Designing a minibinder against the HPr-like protein Crh

An arginine stands out from one helix of our target, a long, charged side chain beside a patch made largely of alanines and leucines. The target is the bacterial HPr-like protein Crh, and our binder is a helical miniprotein of 64 residues.

Here is the target: MIRISLRIGQPAGIHARIAAQAVLLASRYSSSVFVRTSGGTASLTRLADLLGLDIDYGQTVELLADGPDEAAALEEIGSFLRSGSHDERTLGHE

And here is the starting binder: SEKLREIVKEFLRNFIEMLGMSPEEAIRETAEVLVDFFGVEDPREKRAILAFVRELGEEVEREQ

The two are predicted to dock like this:
């Protein structure tokens, strides 16, 4: 089992569409994946539990994975959840 | 695939029951999730995804 802390970069937080995409991403891995907040823990096999956490933009959560592909699962799902509508990019210099 | 069908049905049930979407709104939202997830750009393929999701929405309704 491994875990990371990450800040949610999705501008609308984990709304219906983002939560569903996270569930689909997790379904590609053999590892069990969980999101933990002060409000509780949700498995990414259960959309309703994830929606019930009401996770907002900029909120820090723990992402946990346990299984044979746990590192790959955390890397991909973590990257997805950190992604916002825009990454910091150097403004128009070239 | 049967795994994808069960996931889509779960999305539809939760969008309607937990989030209060109309059936039509849940179908459109679910189809857009699949379009984005699979990176579909072809309009014909997008329509096929919508039809697939709508068929599953009818199955969910019959199971009630």
């Amino acid at each position: 089992m491994i875990r990371i802390s990450l800040r949610i970069g999705q501008p609308a937080g984990i709304h219906a569409r983002i939560a569903a995409q996270a569930v689909l991403l997790a379904s590609r891995y053999s590892s069990s994946v969980f999101v933990r907040t002060s409000g509780g823990t949700a498995s990414l096999t259960r959309l309703a539990d994830l929606l019930g956490l009401d996770i907002d933009y900029g909120q820090t959560v723990e992402l946990l994975a346990d299984g044979p592909d746990e590192a790959a699962a955390l890397e991909e799902i973590g990257s997805f959840l950190r992604s916002g509508s825009h990454d910091e990019r150097t403004l128009g210099h070239e | 695939s049967e795994k994808l069908r069960e996931i889509v049905k779960e999305f539809l049930r939760n969008f309607i029951e937990m989030l209060g979407m109309s059936p039509e709104e849940a179908i459109r939202e679910t189809a857009e999730v699949l379009v984005d997830f699979f990176g579909v750009e072809d309009p014909r393929e997008k329509r096929a995804i919508l039809a697939f999701v709508r068929e599953l929405g009818e199955e969910v309704e019959r199971e009630q």

That arginine is Crh's Arg17, and it forms salt bridges with Glu29 and Glu32 on the binder's second helix. The binder's first helix lies across the nonpolar patch. Every structure and every effect on binding we discuss is computed, and none is measured. Each variant is made from the best design so far, which we call the reference, and is compared with it.

Variant 1. We begin with Leu4 to Ala, in the binder's first helix, where the leucine only grazes Crh's Leu24. The prediction for this replacement is impaired binding. Alanine keeps no steady contact with the target, so perhaps even that glancing touch helps, or perhaps the leucine supports the binder's own fold.

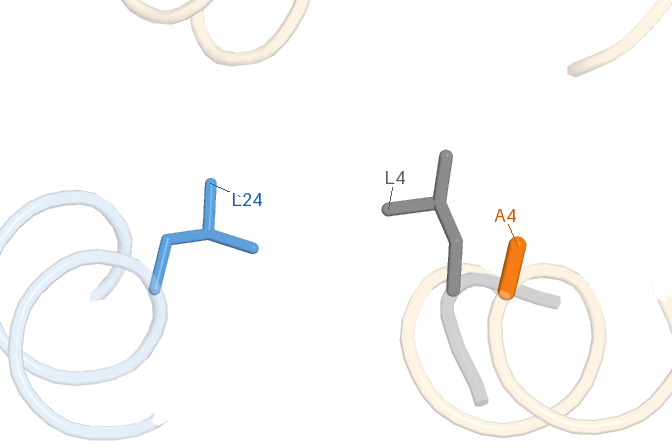
Leu4 to Ala beside Crh's Leu24, with the old side chain in gray, the new one in orange and the target in blue. Throughout, dashed lines are the polar contacts of just the one model drawn; the text goes by what most predictions agree on, which may be fewer bonds.

Variant 2. Next come Phe15 to Tyr and Met18 to Asn. The phenylalanine rests on Crh's Ala16, and the methionine on its Ala48 and Leu51. Predicted binding goes down. Both new residues merely brush the target, and although binder Leu34 gains Crh's Leu24, binder Asn14 and Leu19 lose packing. Added polarity probably suits this nonpolar surface poorly, but we cannot separate the replacements.

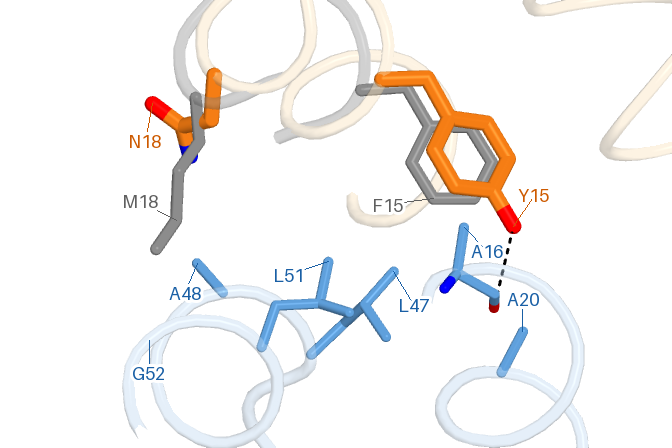
Phe15 to Tyr and Met18 to Asn, with Crh's Ala16, Ala20, Leu47, Ala48 and Leu51.

Variant 3. Now take Leu19 to Gln with Asp36 to Thr. The leucine lies against Crh's Ala16 and Leu51, while the aspartate, on the second helix, skims its Arg17 and Gln21. What this variant does to modelled binding is reduce it. Glutamine keeps Ala16 but loses Leu51, and threonine only grazes Gln21. The lost contact between leucines is a plausible cause.

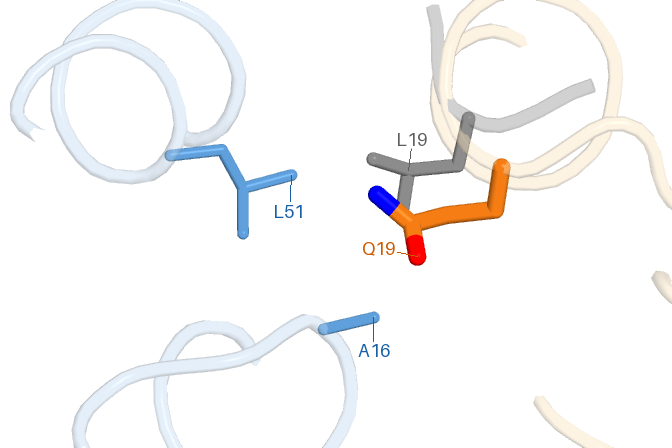
Leu19 to Gln, with Crh's Ala16 and Leu51.

Variant 4. Here we have Phe11 to Tyr and Val33 to Glu. The phenylalanine sits among Crh's Ala20, Val23, Leu24 and Leu47, and the valine meets its Arg17 and Ala20. With these in place, the binder is predicted to fall far below the reference. No reliable bound arrangement emerges. Burying a hydroxyl or a charge in the middle of the interface could be costly, and either might be responsible.

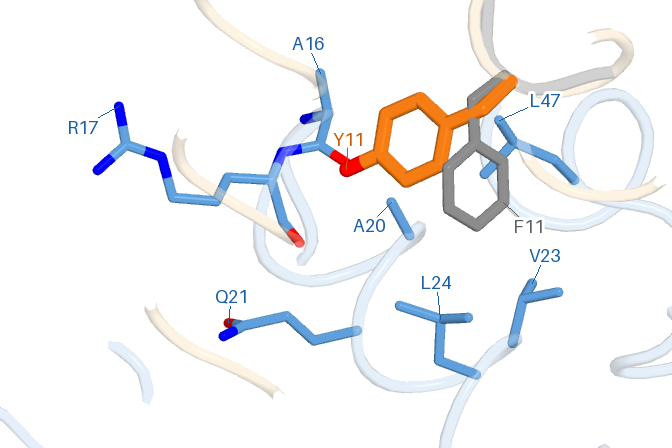
Phe11 to Tyr, laid onto the earlier design's pose, with Crh's Ala20, Val23, Leu24 and Leu47.

Variant 5. Leu19 to Ala and Glu29 to Asp both shorten side chains, the first touching Crh's Ala16 and Leu51, the second paired with its Arg17. The pair is worth a look, because it impairs predicted binding. Neither new residue holds a steady target contact. Aspartate keeps the negative charge, so what it lacks is presumably reach.

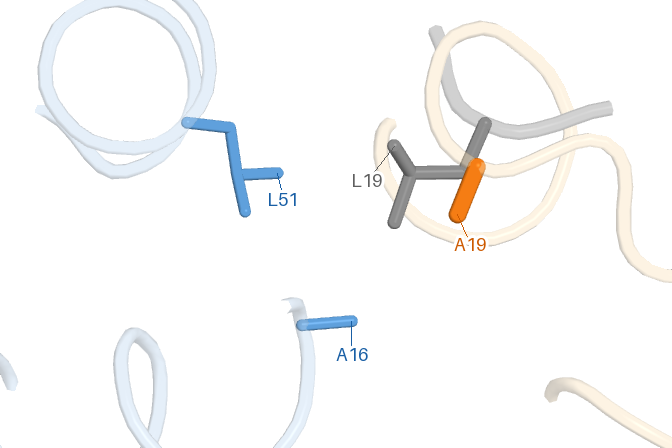
Leu19 to Ala, with Crh's Ala16 and Leu51.

Variant 6. Consider Met18 to Arg with Asp36 to Leu. The methionine covers Crh's Ala48 and Leu51, and the aspartate lightly touches its Arg17 and Gln21. The computed result is greatly impaired binding. The binder cannot be placed with confidence, so we can only infer a mismatch: a charge arrives at a nonpolar spot, while an acid disappears from beside the target's arginine.

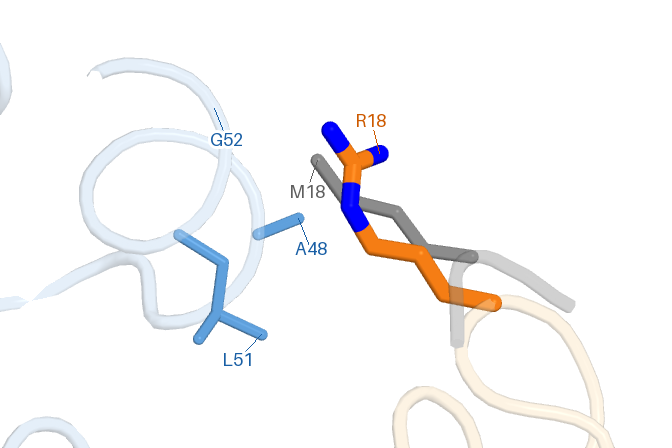
Met18 to Arg, with Crh's Ala48, Leu51 and Gly52.

Variant 7. On the first helix we now have Ile7 to Val and Asn14 to Tyr. The isoleucine leans on Crh's Leu24, and the asparagine on its Leu47 and Ala48. Expected binding goes down sharply. There is no dependable complex to inspect. Tyrosine may be too bulky for this spot, though the shorter valine could also contribute.

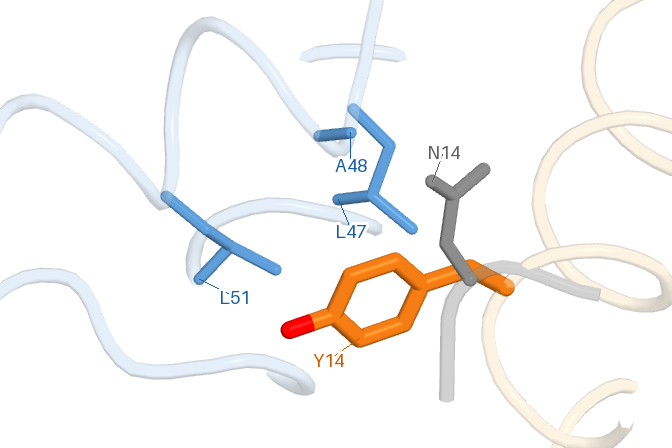
Asn14 to Tyr, with Crh's Leu47, Ala48 and Leu51.

Variant 8. This one combines Glu10 to Ser with Leu19 to Trp. The glutamate hydrogen bonds to the backbone of Crh's Leu47, and the leucine touches its Ala16 and Leu51. The effect on predicted binding is a large reduction. The binder's placement becomes uncertain. Serine may be too short to reach that backbone, and tryptophan too large for the leucine's place.

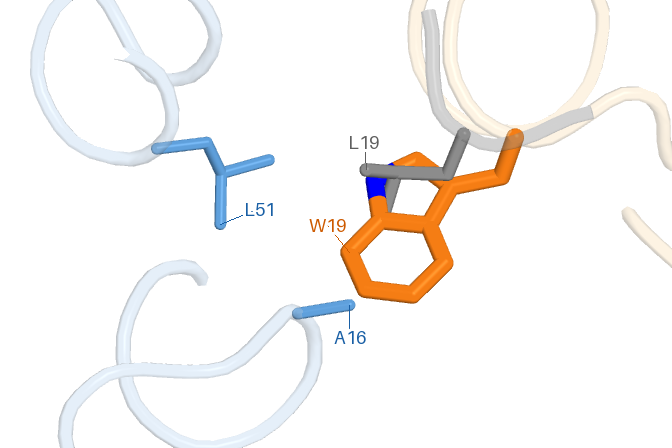
Leu19 to Trp, with Crh's Ala16 and Leu51.

Variant 9. Glu10 to Met and Phe15 to Asp change the residues that meet Crh's Leu47 backbone and its Ala16, respectively. With both in place, the binder is expected to underperform the reference. Methionine settles against Crh's Thr45, Arg46 and Leu47, and binder Leu34 picks up its Leu24. However, aspartate makes no lasting contact, and binder Asn14 and Met18 lose packing around Crh's Ala48. Those losses seem to outweigh the gains.

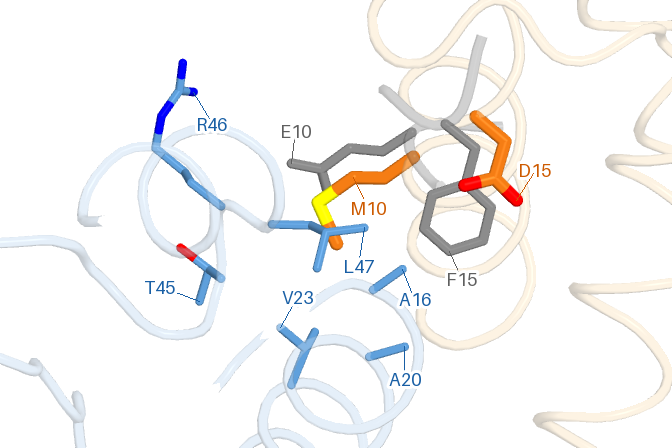
Glu10 to Met and Phe15 to Asp, with Crh's Ala16, Thr45, Arg46 and Leu47.

Variant 10. We turn to Phe15 to Gln and Val33 to Gln. The ring contacts Crh's Ala16, and the valine its Arg17 and Ala20. This pair deserves attention, because it severely impairs modelled binding. No trustworthy pose results. A likely difficulty is that the target's alanine side chains offer these amides no hydrogen bonds.

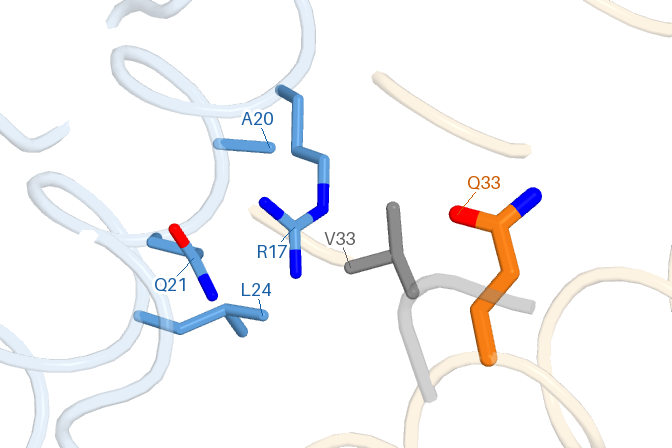
Val33 to Gln, with Crh's Arg17, Ala20, Gln21 and Leu24.

Variant 11. Now we see Phe15 to Ile alone, again at the contact with Crh's Ala16. The prediction is much weaker binding. With no secure placement, we have no contacts to explain it. Isoleucine is nonpolar too, so the ring's shape may matter, although it is unclear why the variant carrying aspartate here fares less badly.

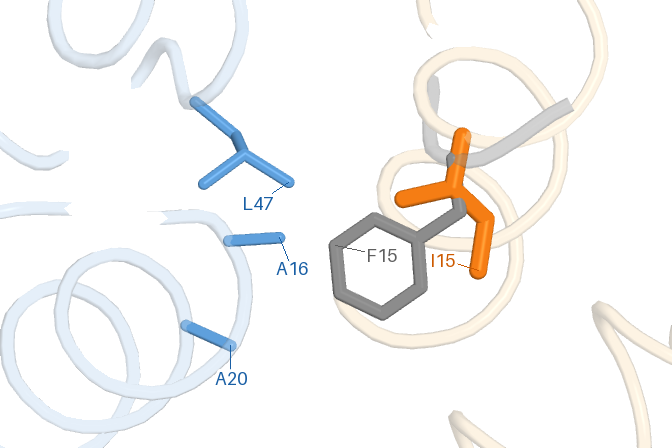
Phe15 to Ile, with Crh's Ala16, Ala20 and Leu47.

Variant 12. Still working from the starting design, we have Glu10 to Gln and Gly57 to Asn. The glutamate bonds to Crh's Leu47 backbone, while the glycine, in the third helix, has no steady target contact. Predicted binding goes up substantially, and both replacements enter the new reference. Glutamine keeps that hydrogen bond, adds one to the backbone of Crh's Thr45, and nestles against Leu47. Its amide can both donate and accept hydrogen bonds, which probably suits exposed backbone. Asn57 stays off the target, but we cannot exclude an effect through the fold.

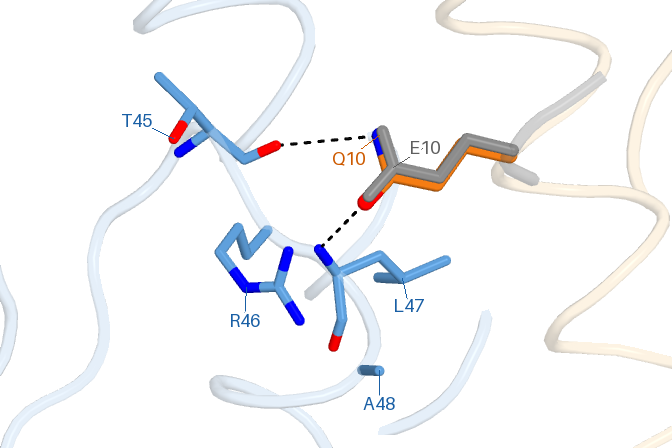
Glu10 to Gln, with Crh's Thr45, Arg46, Leu47 and Ala48.

Variant 13. Next are Gln10 to Trp and Phe37 to Gln. The glutamine makes those backbone bonds, and the phenylalanine, on the second helix, lies over Crh's Leu24, Leu25 and Arg28. What this does to computed binding is reduce it greatly. No convincing complex forms. Tryptophan probably cannot reproduce the amide's bonds, and glutamine may cover the leucines poorly.

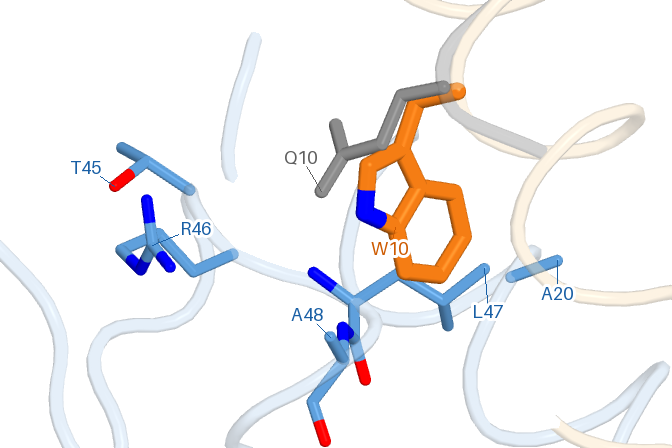
Gln10 to Trp, laid onto the earlier design's pose, with Crh's Thr45, Arg46 and Leu47.

Variant 14. Glu32 to Gln changes a residue that, in this reference, rests against Crh's Arg17 without a salt bridge. With it in place, the binder is predicted to roughly match the reference, and the glutamate stays. Glutamine leans on the arginine too, suggesting that the charge matters little here.

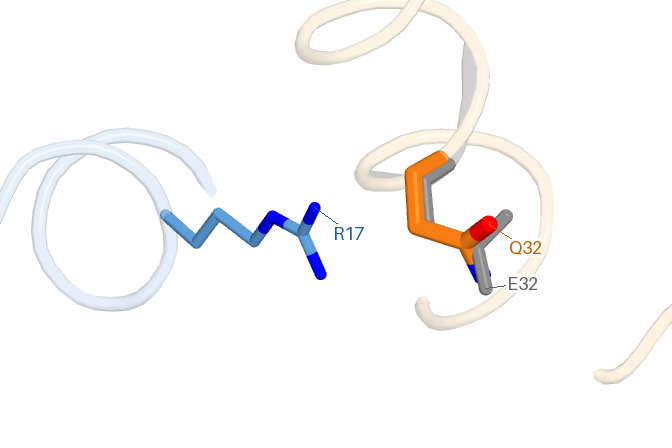
Glu32 to Gln, with Crh's Arg17.

Variant 15. Phe37 to Trp enlarges the ring that meets Crh's Leu24, Leu25 and Arg28. It is instructive, because it strongly impairs predicted binding. Tryptophan touches the same residues, so the contacts do not explain the drop. Its bulk may simply fit less comfortably.

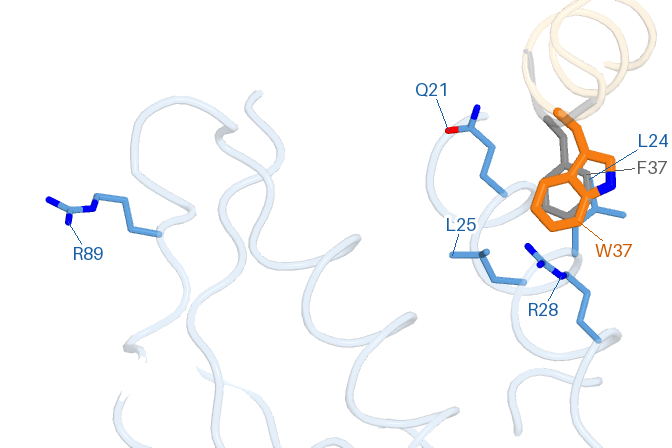
Phe37 to Trp, with Crh's Gln21, Leu24, Leu25 and Arg28.

Variant 16. Take Phe11 to Met with Leu19 to Ile. The ring sits among Crh's Ala20, Val23, Leu24 and Leu47, and the leucine against its Ala16 and Leu51. Modelled binding falls steeply. Methionine retains only Ala20 and Leu47, and isoleucine just brushes Ala16. Elsewhere, binder Ile7 and Asn14 gain packing while Phe15 and Val33 lose some. Both replacements are nonpolar, so shape is the likely issue.

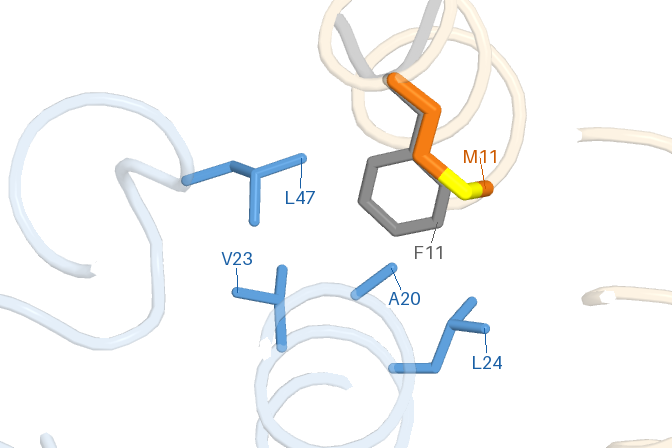
Phe11 to Met, with Crh's Ala20, Val23, Leu24 and Leu47.

Variant 17. Here are Phe37 to Val and Phe38 to Gly. The first ring covers Crh's Leu24, Leu25 and Arg28, and the second has no stable target contact. What this variant does to predicted binding is improve it, so both replacements join the reference. Valine keeps the leucines, adds Crh's Gln21, and hydrogen bonds through its own backbone to Arg28. Binder Val33 also reaches Gln21, while Gly38 makes no steady contact. Less bulk may let the helix seat better, though neither replacement can take sole credit.

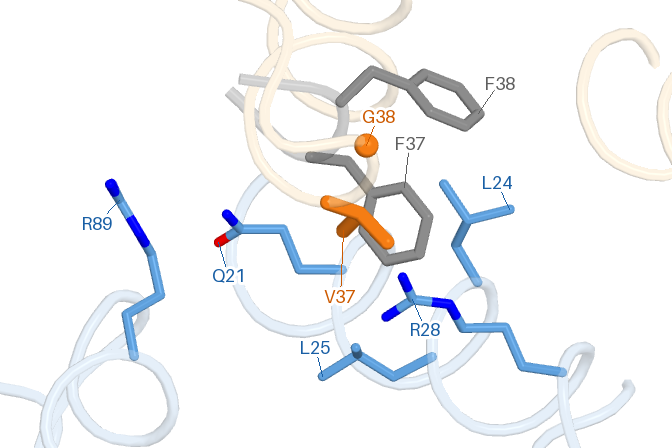
Phe37 to Val and Phe38 to Gly, with Crh's Gln21, Leu24, Leu25 and Arg28.

Variant 18. Asn14 to Thr changes the residue lying against Crh's Leu47 and Ala48. With threonine in place, the binder is predicted to outbind the reference, and we carry it forward. Threonine touches the same residues, and binder Gln10 loses its packing against Leu47, so the contacts offer no clear explanation. A compact side chain with a methyl group may suit these nonpolar neighbours better.

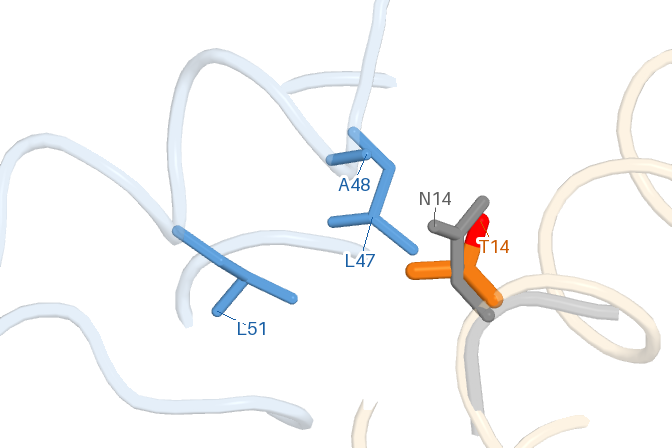
Asn14 to Thr, with Crh's Leu47, Ala48 and Leu51.

Variant 19. We revisit Glu32 to Gln, with the glutamate now both touching Crh's Arg17 and forming a salt bridge to it. This is worth a look, because it hardly moves predicted binding, and the reference stands. Glutamine keeps the packing, but the salt bridge goes, as does one from binder Asp36 to the same arginine. Those bridges apparently add little.

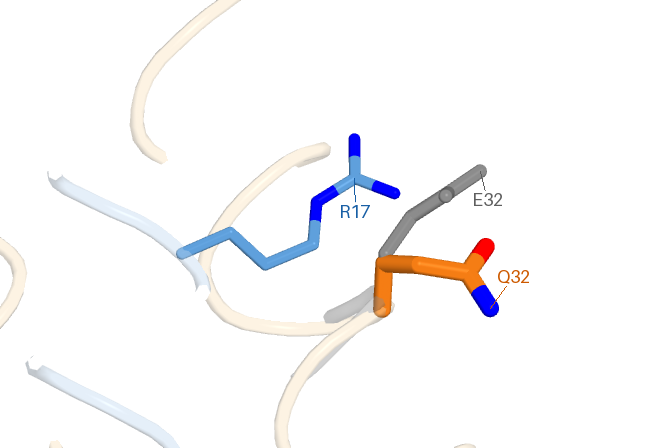
Glu32 to Gln, with Crh's Arg17.

Our best design is therefore variant 18, which is predicted to bind far better than the start and has a confidently modelled interface. It carries Glu10 to Gln, Asn14 to Thr, Phe37 to Val, Phe38 to Gly and Gly57 to Asn.

Here is its sequence: SEKLREIVKQFLRTFIEMLGMSPEEAIRETAEVLVDVGGVEDPREKRAILAFVRELNEEVEREQ

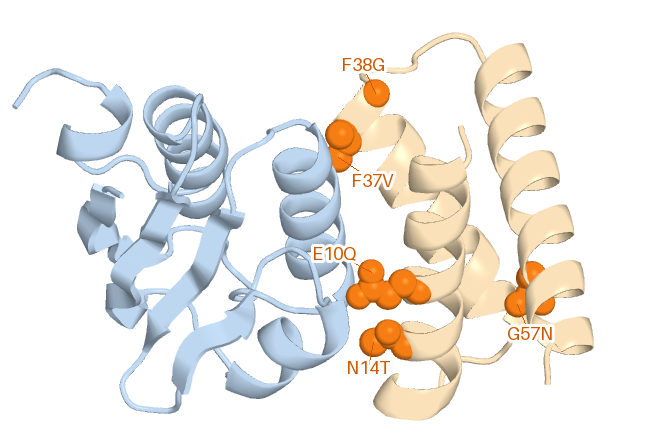
The whole final complex, with Crh in pale blue, the binder in pale orange and the side chains that differ from the start as orange spheres.

So what does Crh want from a binder? The predictions favor a closely fitted nonpolar centre. Binder Phe11 sits among Crh's Ala20, Val23, Leu24 and Leu47, with binder Val33 alongside, while binder Phe15, Met18 and Leu19 cover Crh's Ala16, Ala48 and Leu51. Around that centre, they favor glutamine at position 10 for the target's backbone, compact threonine at 14, valine at 37 together with glycine at 38, and keeping leucine at 4. Binder Glu29, Glu32 and Asp36 surround Crh's Arg17, although the charge at 32 looks dispensable.

Much of this evidence comes from paired replacements, so individual preferences are tentative. With that caution, the predictions argue against polar or charged groups in the nonpolar centre, against tryptophan at 37, and against assuming that one nonpolar side chain can stand in for another of a different shape.